Student: An aspartate at the end of a helix, touched by three consecutive residues of our nanobody, marks this site on the target, an HTH arsR-type domain-containing protein.

Target sequence: MVDLELDSRRAIYQQIADSPGVHFRALLDELDYAKGTIQYQLRWLADEGLVEVSNDGQYTRYYPAADFDDADQAVMNALRREYSRRVIAHLIADGPLSTTALSNRLGKSQSTVSWHLSNLAESNLVTKQRDGRRVVYEVSDADRVKYLYTVYQQSFTDRVVDRILGLWEGY

Starting nanobody: QVQLQESGGGLVQAGGSLRLSCAASGSVSNILRMGWYRQAPGKQREFVAISLSRYTVYAGSVKGRFTISRDNAKNTVYLQMNSLEPEDTAVYYCNVKLIRSDYWGQGTQVTVSA

Tutor: Everything we say about structure and binding is computed, not measured. Numbering runs sequentially along each chain, with no antibody scheme. Mutations are always in the binder, and each variant is compared with the reference, the best design so far.

Student: Does binding get worse or better with Arg33→Ile and Tyr55→Asn?

Tutor: Worse, most likely. In the reference, Arg33 in CDR1 hydrogen-bonds to target Tyr152, while Tyr55 in CDR2 bonds to the target's Asp18 backbone and rests against its Gln154. The variant has no reliable pose, and either mutation could be responsible.

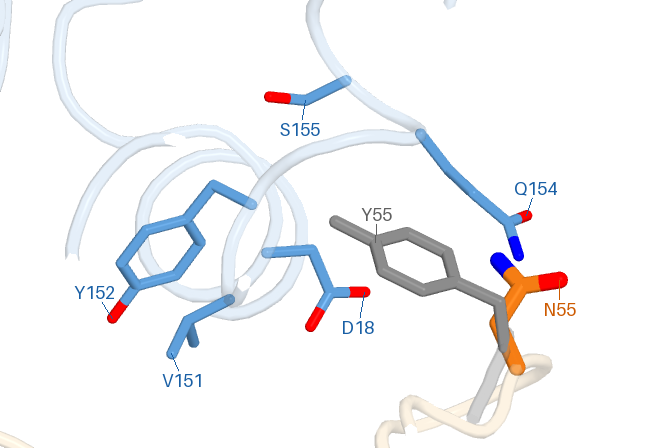
Tyr55→Asn overlaid on the reference pose, with the old side chain gray, the new one orange, and target residues including Asp18 and Gln154 blue. Throughout, dashed lines are the polar contacts of just the one model drawn; the text counts only contacts that most of the models share.

Student: What's the binding verdict on Tyr55→Trp?

Tutor: Favorable: stronger predicted binding. Trp55 lies against target Asp18, Gln154 and Ser155. Its broader ring seems to outweigh losing both the tyrosine's hydrogen bond and binder Arg54's salt bridge to Asp18. This becomes the reference.

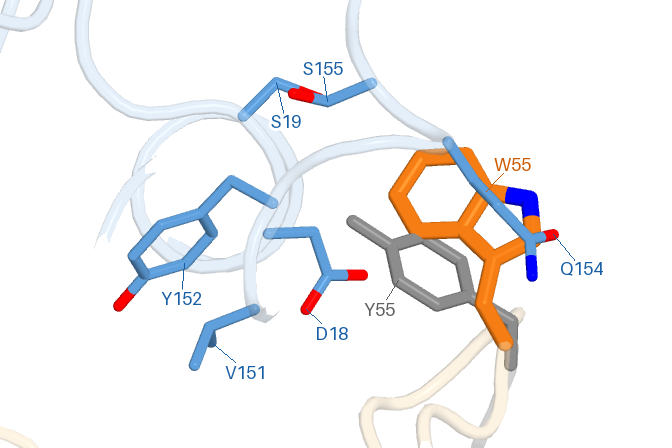
Tyr55→Trp beside target Asp18, Gln154 and Ser155.

Student: Is this binder improved by Trp55→Gly?

Tutor: It appears not; predicted binding worsens greatly, and no dependable pose emerges. Glycine has no side chain to cover those three target residues, which suggests that the ring's packing matters. Trp55 stays.

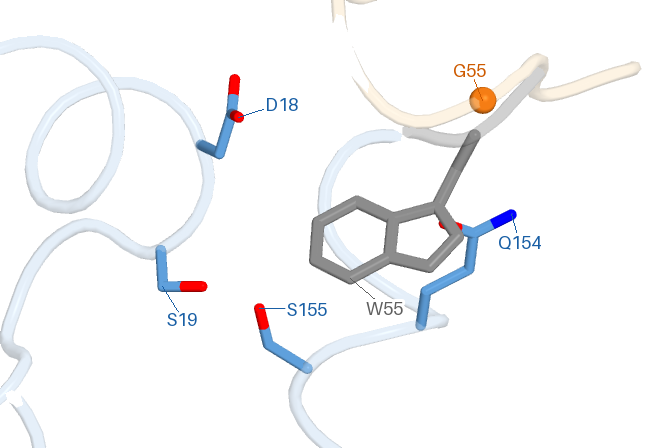
Trp55→Gly with target Asp18, Ser19, Gln154 and Ser155.

Student: Is binding worse or better with Leu32→Val?

Tutor: Better, most likely. Leu32 in CDR1 leans on target Tyr13 and Ala17, whereas Val32 makes a backbone hydrogen bond to target Gln14. Binder Ser53 also gains a backbone bond to target Asp18. The shorter side chain may let the loops settle against this helix. Val32 is carried forward.

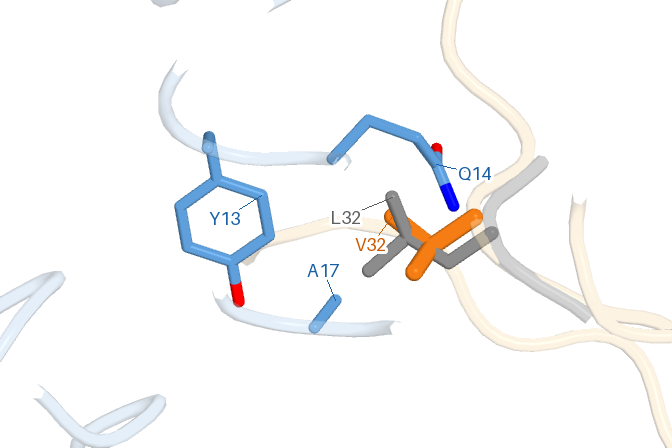
Leu32→Val near target Tyr13, Gln14 and Ala17.

Student: What's the verdict on Arg33→Lys with Ser53→Gly?

Tutor: Unfavorable: much weaker predicted binding. In the reference, Arg33 bonds to target Tyr152, and Ser53 in CDR2 touches target Gln14 while bonding to Asp18. Lysine keeps the charge with less reach, and glycine loosens the backbone, but the variant cannot be placed reliably and the two effects are not separated here.

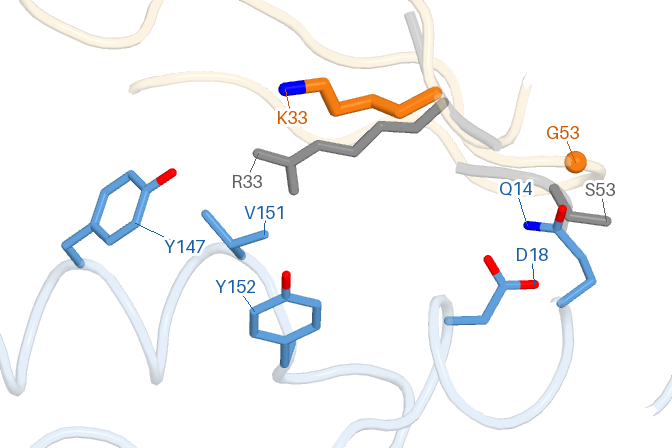
Arg33→Lys and Ser53→Gly overlaid on the reference pose, near target Gln14, Asp18 and Tyr152.

Student: Does Ser53→Arg improve the binder?

Tutor: It appears not; modelled binding falls sharply. Arginine might seem a natural partner for target Asp18, but the serine's place beside that aspartate and Gln14 may be too tight for it. Without a trustworthy pose, crowding remains an inference.

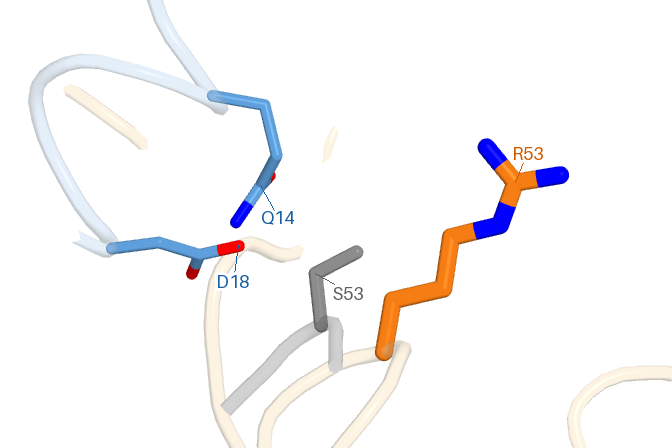
Ser53→Arg overlaid on the reference pose, beside target Gln14 and Asp18.

Student: Does binding get worse or better with Ser53→Ala and Ile99→Asp?

Tutor: Much worse, most likely, with no convincing pose. Ile99 in CDR3 sits against target Leu4, Tyr13 and Leu50, a greasy patch that should suit a carboxylate poorly. Alanine also removes the hydroxyl of Ser53, so neither mutation can take the blame alone.

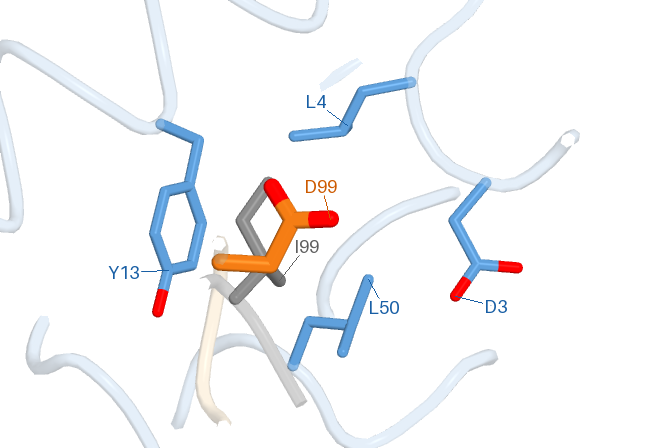
Ile99→Asp overlaid on the reference pose, among target Leu4, Tyr13 and Leu50.

Student: What's the binding verdict on Val57→Ser with Arg100→Val?

Tutor: Favorable: binding is predicted to strengthen. Val57 in CDR2 touches target Thr150 and Val151; serine keeps the Val151 contact and adds a hydrogen bond to its backbone. In CDR3, Arg100 rests on target Leu50, while valine only grazes Leu50 and Ala66. Elsewhere, binder Arg33 gains a salt bridge to target Asp67, and binder Phe47 and Leu52 gain contacts with target Val151 and Asp18, respectively. The new hydrogen bond may help, but the credit belongs to the pair, and both enter the reference.

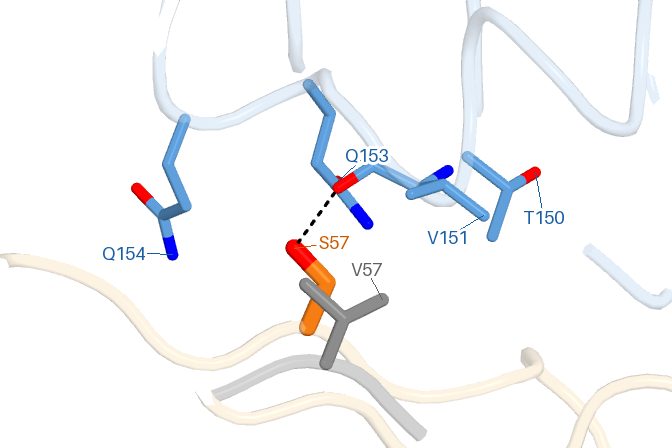
Val57→Ser beside target Thr150, Val151, Gln153 and Gln154.

Student: Is the binder improved by Val100→Lys?

Tutor: It appears not; predicted binding hardly changes. Lysine reaches target Val2 and Leu50, but binder Arg33 loses its salt bridge to target Asp67. The gain and loss may cancel, and Val100 stays.

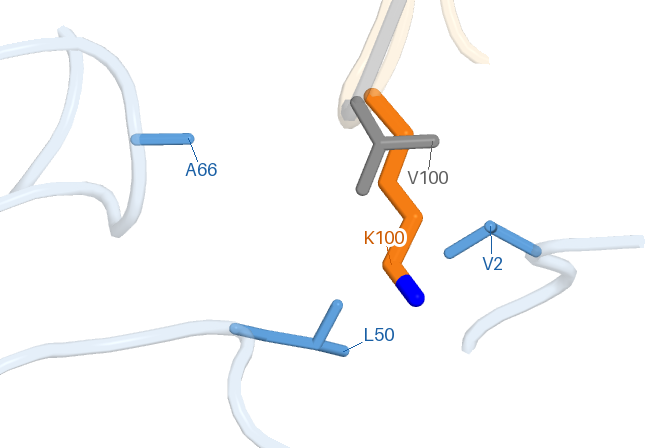
Val100→Lys near target Val2, Leu50 and Ala66.

Student: Is binding worse or better with Ser53→Gly alone?

Tutor: Far worse, most likely, and the binder's placement becomes uncertain. Removing the serine may cost its contact with target Gln14 and loosen the backbone that bonds to target Asp18. This mutation could therefore account for the earlier loss alongside Arg33→Lys.

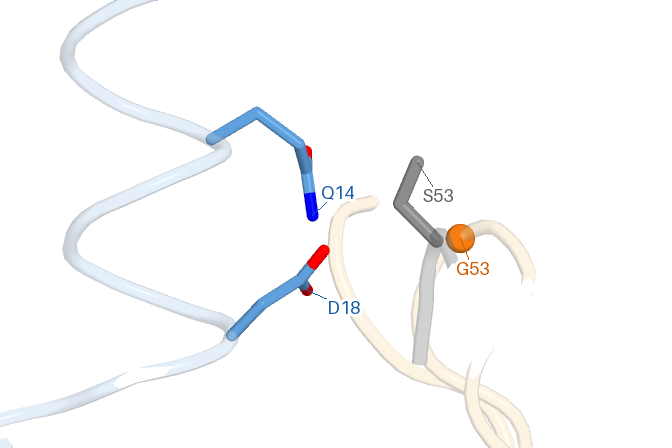
Ser53→Gly overlaid on the reference pose, with target Gln14 and Asp18.

Student: What's the verdict on Leu52→Gly together with Ser53→Gly?

Tutor: Indifferent: no real change in predicted binding. Leu52 in CDR2 lies against target Asp18 and Tyr152, while Gly52 just brushes target Gln14 and Asp18. Yet Gly53 keeps the backbone bond to Asp18, and binder Tyr58 gains one to target Gln153. The binder loses Arg33's salt bridge, Arg54's backbone bond to Asp18 and Trp55's contact with target Ser155. Perhaps two glycines let the loop rearrange in a way that one cannot. The reference stands.

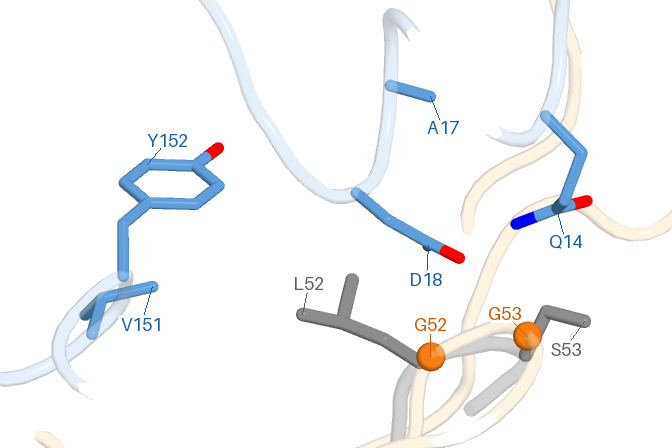
Leu52→Gly and Ser53→Gly near target Gln14, Asp18 and Tyr152.

Student: Is this binder improved by Leu52→Asn?

Tutor: It appears not; computed binding stays about level. Asparagine touches and hydrogen-bonds to target Asp18, and binder Arg54 gains packing against target Gln15. However, binder Ser53 and Arg54 lose their backbone bonds to Asp18, and Arg33 its salt bridge. It looks like an even trade, so Leu52 remains.

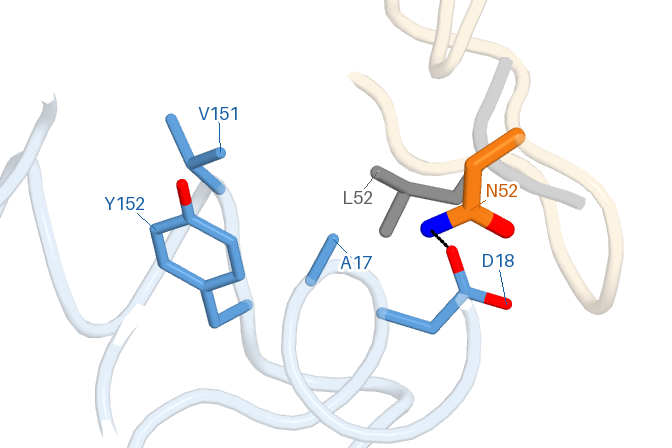
Leu52→Asn among target Ala17, Asp18, Val151 and Tyr152.

Student: Does binding get worse or better with Ile99→Glu?

Tutor: Much worse, most likely. In this reference, Ile99 lies against target Tyr13 and makes a backbone hydrogen bond to it. The variant has no credible pose, but a charge probably makes a poor replacement for hydrocarbon beside that ring, which also fits the Asp99 variant.

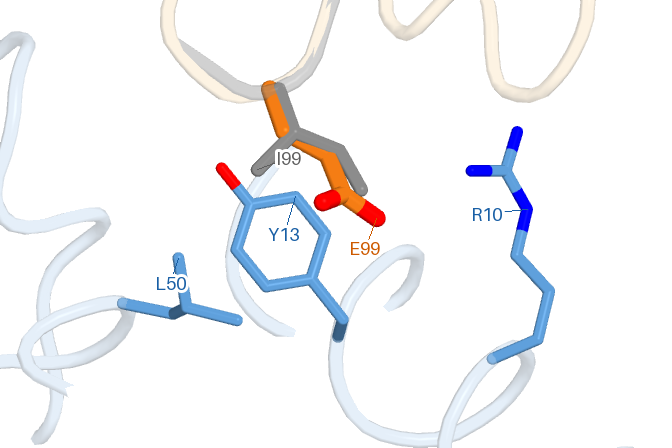
Ile99→Glu overlaid on the reference pose, near target Arg10, Tyr13 and Leu50.

Student: What's the binding verdict on Ser53→Gly with Ser57→Val?

Tutor: Unfavorable: far weaker expected binding, with no settled pose. Valine lacks the hydroxyl suited to bonding with the backbone of target Val151. But Ser53→Gly alone already brings a large loss, so valine's share is unknown.

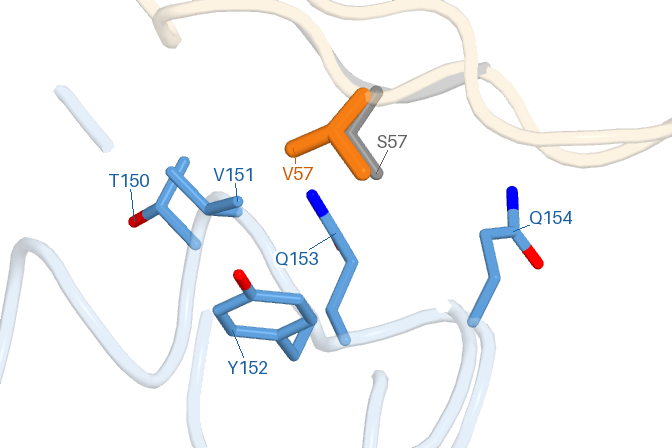
Ser57→Val overlaid on the reference pose, beside target Thr150, Val151 and Gln154.

Student: Does Leu52→Tyr improve the binder?

Tutor: It appears not; predicted binding drops steeply. Leucine fits against target Asp18 and Tyr152, and the variants with smaller residues here hold level. A rigid ring may be too bulky, though there is no reliable pose to show a clash.

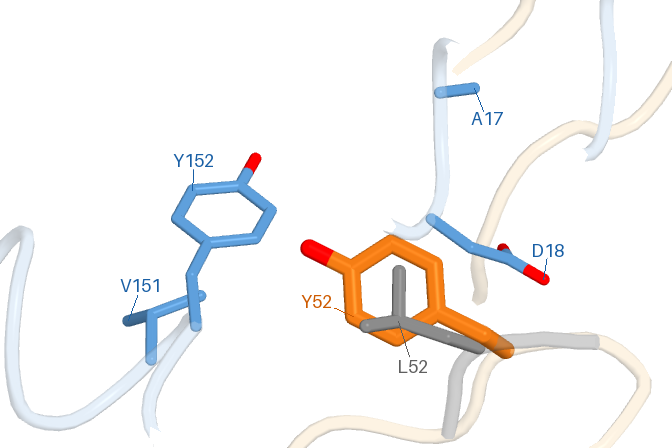
Leu52→Tyr overlaid on the reference pose, near target Asp18 and Tyr152.

Student: Is binding worse or better with Arg54→Val?

Tutor: Far worse, most likely. Arg54 in CDR2 makes a hydrogen bond to target Gln15, a backbone bond to target Asp18 and a salt bridge to target Glu30. Valine has neither the reach nor the charge for the side-chain interactions, a plausible cause even though its placement is uncertain.

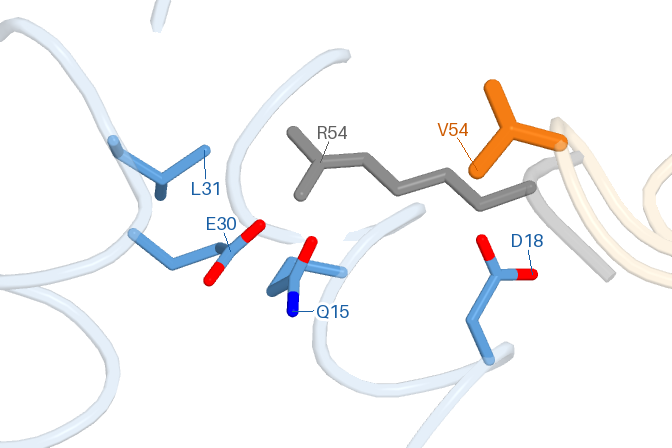
Arg54→Val overlaid on the reference pose, with target Gln15, Asp18 and Glu30.

Student: What's the verdict on Val32→Leu?

Tutor: Unfavorable: weaker predicted binding. Leucine regains contact with target Tyr13 but gives up the backbone bond to target Gln14, and binder Ile99 loses its own to Tyr13. This supports the idea that a shorter side chain lets the backbone approach. Val32 stays.

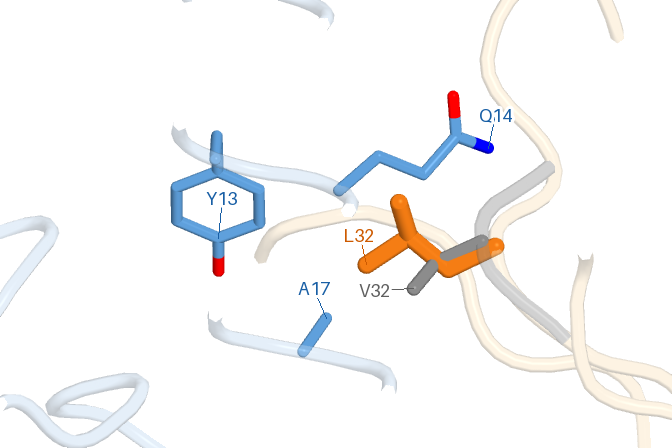
Val32→Leu beside target Tyr13, Gln14 and Ala17.

Student: Which design comes out best overall?

Tutor: The one carrying Leu32→Val, Tyr55→Trp, Val57→Ser and Arg100→Val. It is predicted to bind far better than the start, with moderate confidence in the modelled interface.

Final sequence: QVQLQESGGGLVQAGGSLRLSCAASGSVSNIVRMGWYRQAPGKQREFVAISLSRWTSYAGSVKGRFTISRDNAKNTVYLQMNSLEPEDTAVYYCNVKLIVSDYWGQGTQVTVSA

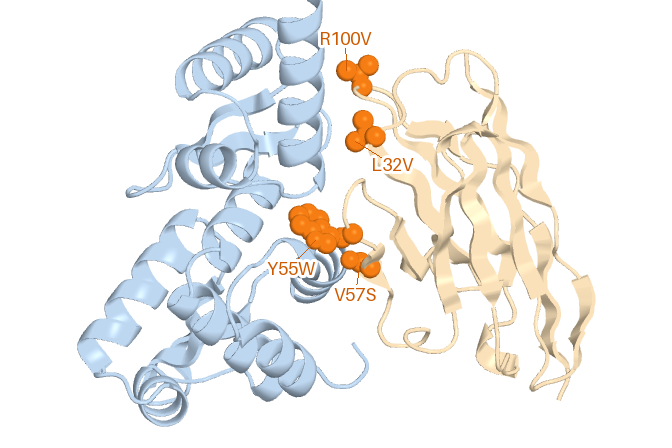
The whole final complex, with the target pale blue, the binder pale orange, and side chains that differ from the start as orange spheres.

Student: What does this target want from a binder?

Tutor: The predictions favor a CDR2 fitted around target Asp18, with serine at 53, a long, positive arginine at 54 and a broad tryptophan ring at 55. Along the same helix, they favor compact valine at binder position 32 and hydrophobic isoleucine at 99, against target Tyr13. Serine at 57 is favored together with valine at 100, although 100 also accepts lysine, just as 52 accepts asparagine.

The binder's framework residues Tyr37 and Phe47, with its Ile50, cover the target helix bearing Tyr147 and Val151, while binder Arg33 and Lys97 pair with target Asp67. No variant isolates what these contribute.

The predictions argue against an acid at 99, leucine at 32, a bulky tyrosine at 52, and stripping away the large side chains at 54 or 55. At 53, they disfavor arginine, and also glycine while Leu52 remains beside it.